Side-chain replacements in a minibinder against a Synechococcales RES domain protein

The target, a RES domain-containing protein from Synechococcales: MTLLHLGFRVCDRRHPFLWSSPGQRAGRWNRVGDQPVHYLASTPIVAWAEWIRHQEIHTPEDLAGVAAALWAVLIPVDWDQWELRAVSLPLEQVLSTSPEAQIDRLNLVDHLKQQGAQGLLAPTAALTESDSASPCVRVAHGQECQELLPLAAHVVLLWCAAEDLPGWCCVPEGRPGPELLPLVRREGMLLG

The starting 63-residue minibinder: MKKTIKIDKEGYVVIVPEGLSEETVELYYKVGKKIVEQLIEEGMYDREELEESYKNFKEELEK

The site centered on the target strand from Gly167 to Val171, which includes Trp168 and Cys170. Around it lay nonpolar target residues such as Pro44, Ile45, Trp48 and Trp71, with Arg13, Glu144 and Arg175 in nearby loops. The binder covered this surface with its second strand, two helices and the loop between them.

All structures and outcomes here were computed, with each change judged from a predicted interface and nothing measured. Each design was compared with the template, meaning the best sequence up to that point. Replacements always refer to the binder.

1. With Tyr28 to Leu, Met44 to Trp and Tyr54 to Leu, predicted recognition of the target about equaled the template's. Leu28 kept target Leu74 but lost Trp168. Trp44 still lay against target Ile45 and Pro176, without methionine's contacts to Trp48 and Gly177. Leu54, having no hydroxyl, gave up a hydrogen bond to the target's Cys170 backbone. New nonpolar contacts elsewhere may have compensated, and the template stayed.

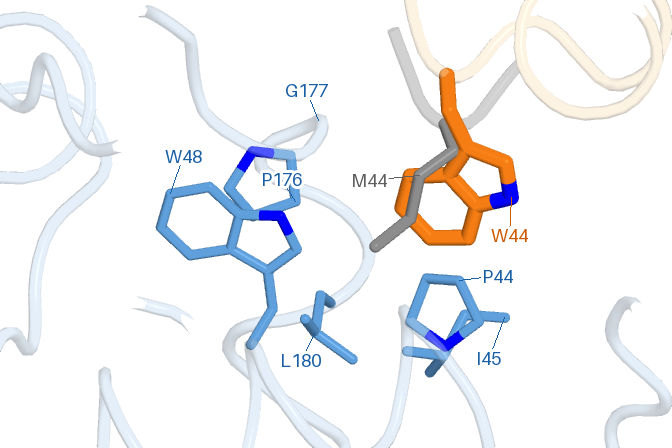
Met44 to Trp, with the old side chain gray, the new one orange, and target residues including Ile45, Trp48 and Pro176 blue. Dashes in these pictures mark polar contacts in a single prediction; the text counts only contacts that most of the models share.

2. Lys3 to Arg, Tyr45 to Trp and Phe57 to Tyr together appeared to compromise modelled binding. The binder could not be placed reliably, so no new contacts could be read. Tyr45 had hydrogen-bonded to target Trp48 and rested on Val171, making a bulkier ring there a plausible culprit. However, Phe57 had also touched the target, at Arg13 and Pro172, and no replacement was isolated.

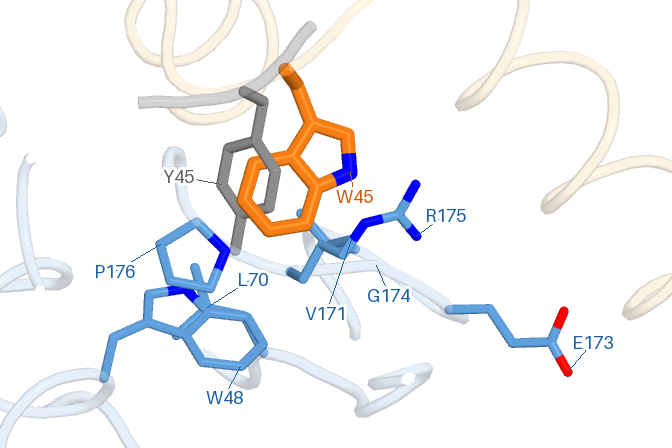
Tyr45 to Trp, with target Trp48, Val171 and Arg175.

3. With Gly32 to Glu, Ile35 to Leu and Leu39 to Val, predicted binding trailed the template's. Again the pose was uncertain. Gly32 had just grazed target Trp168 and Cys170, while Ile35 had met Phe8 and Val137, and Leu39 had met Pro44. A charged side chain probably suited this nonpolar face poorly, though the reshaped aliphatic residues could also have contributed.

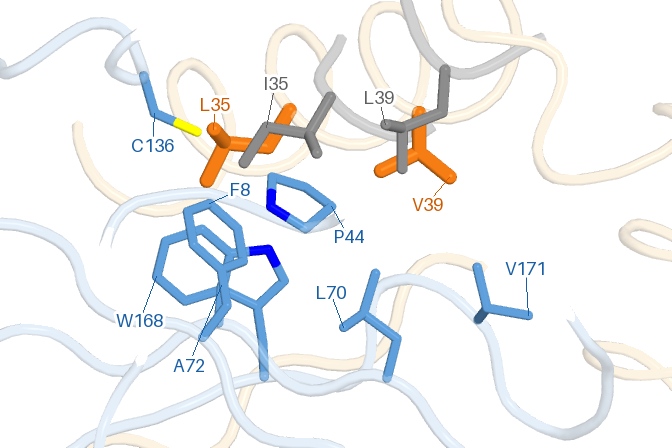
Ile35 to Leu and Leu39 to Val, with target Phe8, Pro44 and Trp168.

4. In the Glu60 to Thr variant, computed recognition was about level with the template's. The short, neutral threonine lost the salt bridge to target Arg13 and made no lasting contact of its own. That ion pair seemed dispensable, perhaps because water competes for charges at the edge of an interface. Glu60 remained in the template.

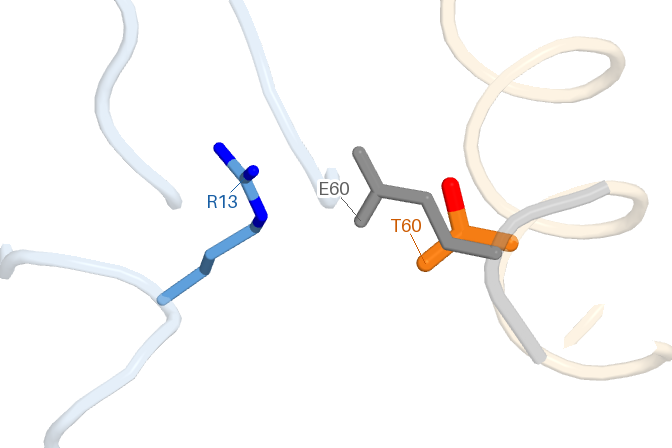
Glu60 to Thr, with target Arg13.

5. Tyr12 to Thr appeared to boost predicted binding. Neither side chain made steady contact with the target, so the contacts offered no explanation. Threonine is beta-branched and favors strands, and it may have steadied the binder's second strand. This design became the template.

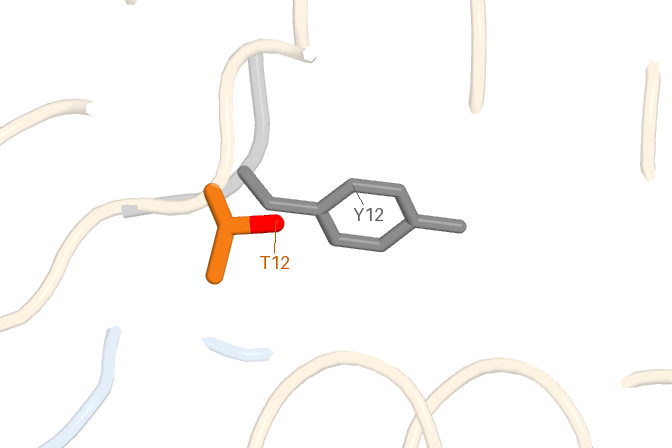
Tyr12 to Thr, with the old binder laid onto the new pose and no target residue near enough to draw.

6. With Ile15 to Val, Lys30 to Glu and Met44 to Trp, expected binding fell far behind the template's. No dependable pose emerged. Ile15 had leaned on target Trp71 while its backbone paired with Gly167, Met44 had covered Pro44, Ile45, Trp48 and Pro176, and Lys30 had no steady partner. Trp44 had been tolerated in design 1, in different company, so it could not simply be blamed.

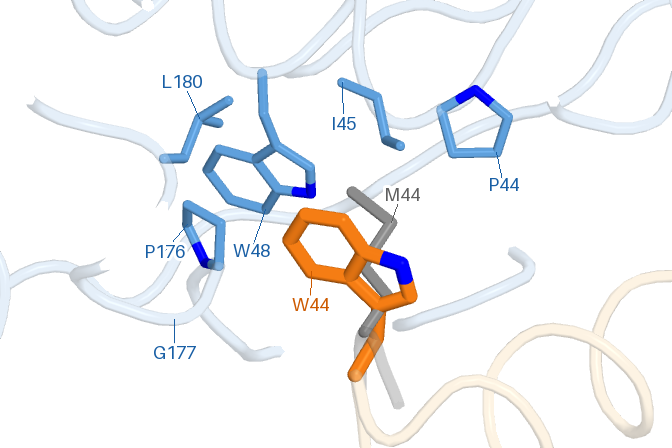
Met44 to Trp, with target Pro44, Ile45, Trp48 and Pro176.

7. In the Val14 to Ser variant, predicted recognition was far poorer than in the template. Val14 had sat against target Trp168, and with serine the binder had no well-defined position. Serine is smaller, polar and less inclined to form strands, so it probably weakened both the packing on the indole ring and the strand that presented it.

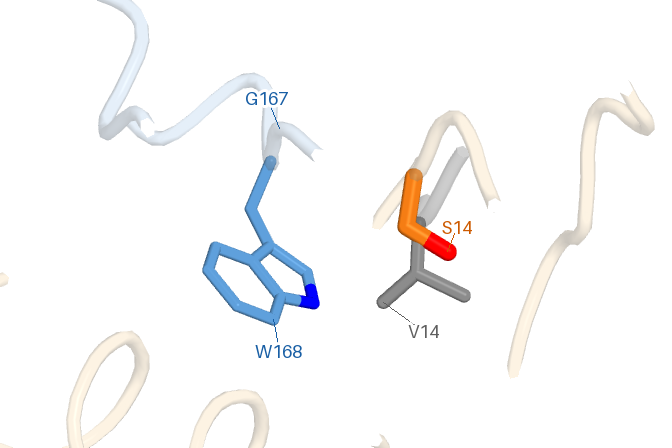
Val14 to Ser, with target Gly167 and Trp168.

8. Ile15 to Met, Lys34 to Leu and Glu42 to Ile together appeared to strengthen modelled binding. Met15 kept the contact with target Trp71 and the backbone bond to Gly167, and its longer, flexible chain also reached Pro16 and Trp19. Binder Val13 picked up target Cys169. Neither Leu34 nor Ile42 made steady contact in this model. Methionine's reach was the most visible gain, but credit belonged to the set, and all three entered the template.

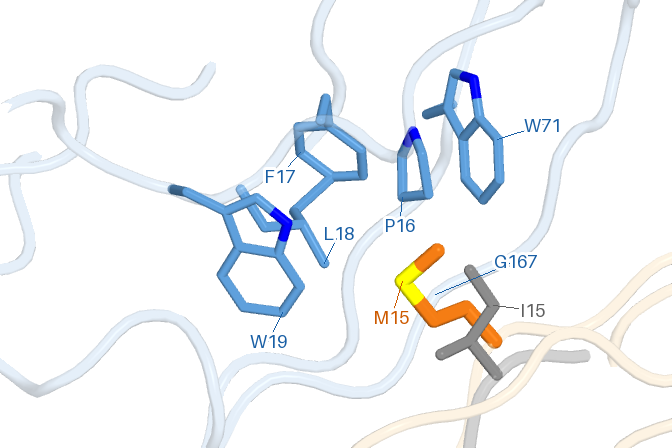
Ile15 to Met, with target Pro16, Trp19, Trp71 and Gly167.

9. Predicted binding by the Ile35 to Phe variant trailed the template's by a wide margin. Isoleucine had nestled against target Leu6, Trp168 and Cys170. The phenyl ring kept Cys170 but otherwise met Phe8 and Val137, and binder Tyr28 lost its packing and backbone hydrogen bond with target Trp168. The larger ring seemed to disturb how the first helix sat on the central strand.

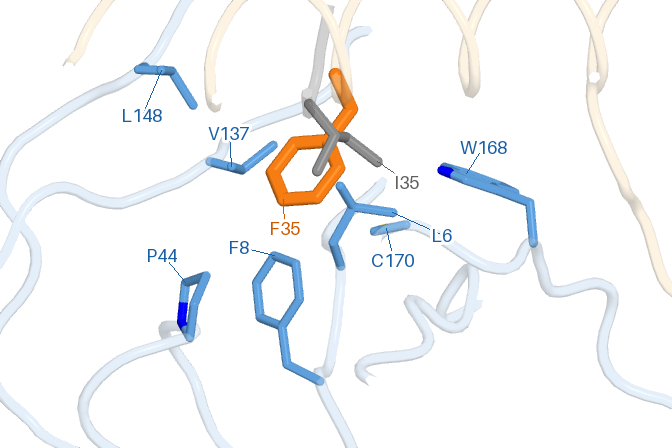
Ile35 to Phe, with target Leu6, Phe8, Val137, Trp168 and Cys170.

10. With Met15 to Gln, Tyr45 to Ile and Tyr54 to Phe, computed recognition was poorer than in the template. Gln15 kept target Trp71 and Gly167 and traded Pro16 and Trp19 for Phe17 and Leu18, including a hydrogen bond to the Leu18 backbone. Ile45 lost hydrogen bonds to target Trp48 and the Arg175 backbone, and Phe54 lost those to the Cys169 and Cys170 backbone. Removing both hydroxyls may have been costly, although design 1 had managed without the one on Tyr54.

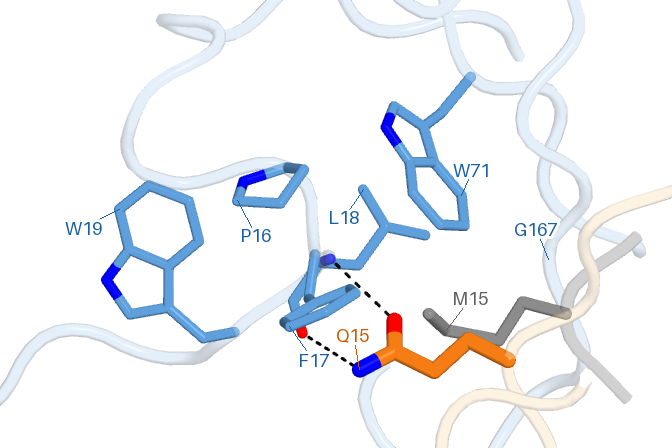
Met15 to Gln, with target Pro16, Phe17, Leu18, Trp19 and Trp71.

11. Gly32 to Ala appeared to weaken predicted binding. The added methyl group pressed on target Trp168, which glycine had only brushed. Alanine normally suits a helix better, so the likely explanation was space: the helix seemed to need a very close approach to the tryptophan.

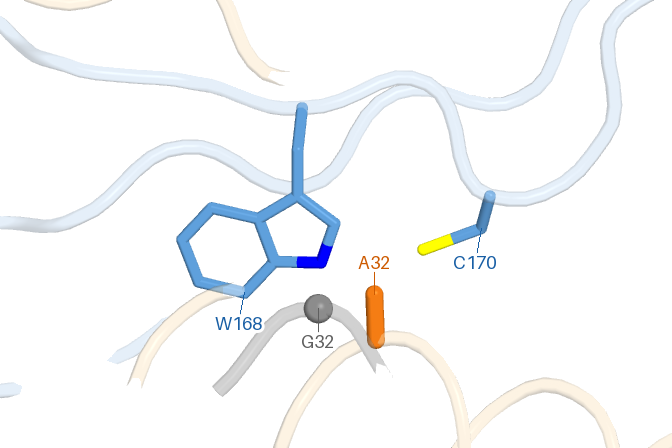
Gly32 to Ala, with target Trp168 and Cys170.

12. Modelled binding by the Tyr28 to Arg variant fell well short of the template's. Arginine retained the contacts with target Pro166 and Trp168, including the backbone hydrogen bond, so the contacts alone did not explain the drop. Since leucine had been tolerated here in design 1, the trouble was plausibly a charge placed against nonpolar rings.

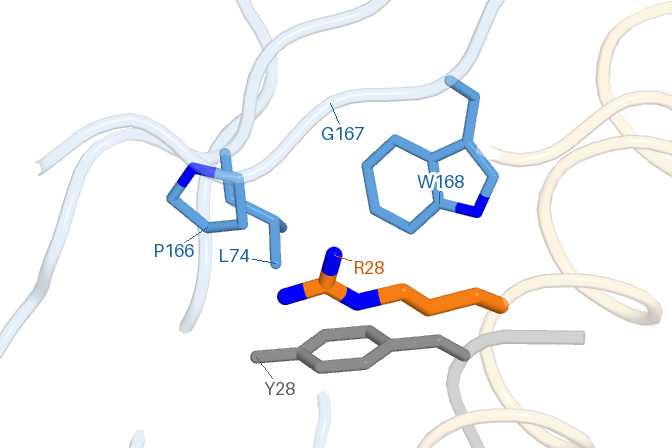
Tyr28 to Arg, with target Leu74, Pro166 and Trp168.

13. In the Gly32 to Leu variant, expected recognition was much poorer than in the template. Leucine contacted target Trp168 and Cys170, but binder Val13 lost both its packing and its backbone pairing with target Cys169. The side chain apparently acted as a wedge, consistent with the smaller penalty for alanine and the setback in the design containing Glu32.

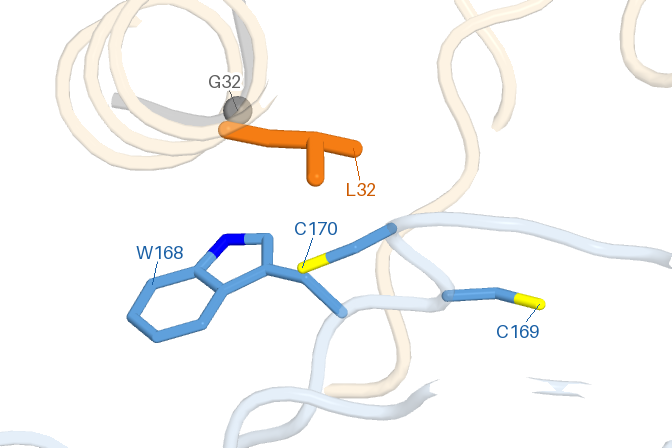
Gly32 to Leu, with target Trp168, Cys169 and Cys170.

14. Met44 to Phe appeared to compromise computed binding. Both side chains touched target Pro44 and Ile45, leaving the cause unclear. Flexible methionine may have fitted this template better, though design 1 argued against a general ban on rings here. Binder Tyr45 also lost its bond to the target's Arg175 backbone, as it had in several earlier designs.

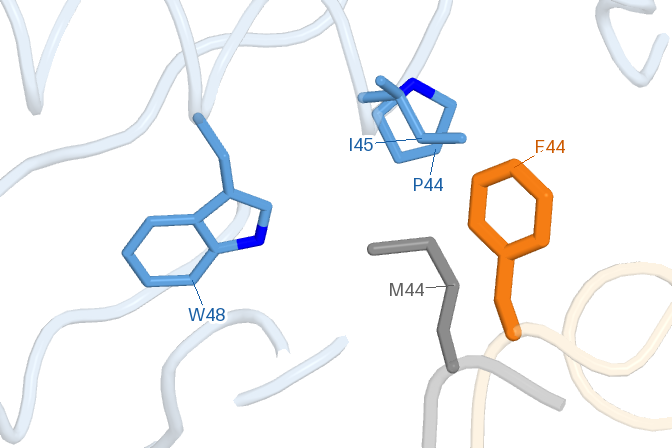
Met44 to Phe, with target Pro44, Ile45 and Trp48.

15. Predicted binding by the Lys30 to Glu variant surpassed the template's. Lys30 had by now formed a salt bridge with target Glu144, whereas glutamate had no steady partner. Nearby, binder Leu27, Val31 and Leu34 gained target His141, Leu4 and Val139, respectively, so releasing the ion pair may have let the helix settle better. The bond from Tyr45 to target Arg175 vanished here too, making it a poor explanation for earlier losses. Glu30 had also been in design 6, where its companions or the earlier template presumably made the difference. This time it was kept.

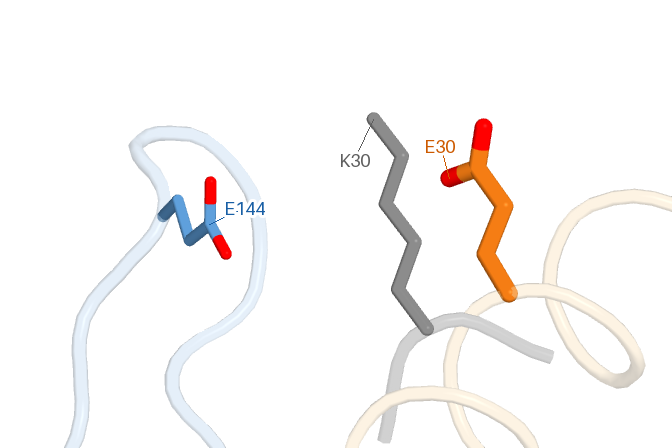
Lys30 to Glu, with target Glu144.

Design 15 was the best overall, with a confidently modelled interface and predicted binding far better than at the start. It carried Tyr12 to Thr, Ile15 to Met, Lys30 to Glu, Lys34 to Leu and Glu42 to Ile.

The final sequence: MKKTIKIDKEGTVVMVPEGLSEETVELYYEVGKLIVEQLIEIGMYDREELEESYKNFKEELEK

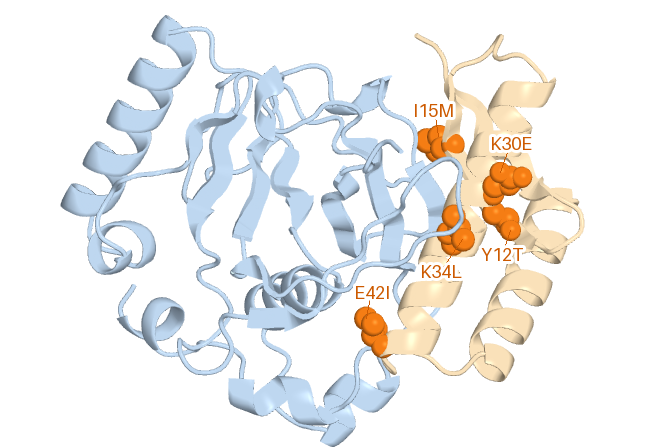
The final complex, with the target pale blue, the binder pale orange and side chains that differ from the start as orange spheres.

For this target, the predictions favored backbone pairing of binder residues 13 and 15 with target Cys169 and Gly167, together with close nonpolar packing around target Trp168. That meant valine at binder position 14, an uncharged residue such as tyrosine at 28, glycine at 32 and isoleucine at 35. Methionine was preferred to phenylalanine at 44, and threonine at 12 and glutamate at 30 each helped without steady target contact. Met15, Leu34 and Ile42 were favored as a group, and the support for Tyr45 and Tyr54 also came only from combined replacements.

The predictions argued against serine at 14, arginine at 28, any of the side chains tried at 32 and phenylalanine at 35. The peripheral salt bridges tested were expendable, and extra contacts did not pay when they appeared to crowd the binder away from the central strand.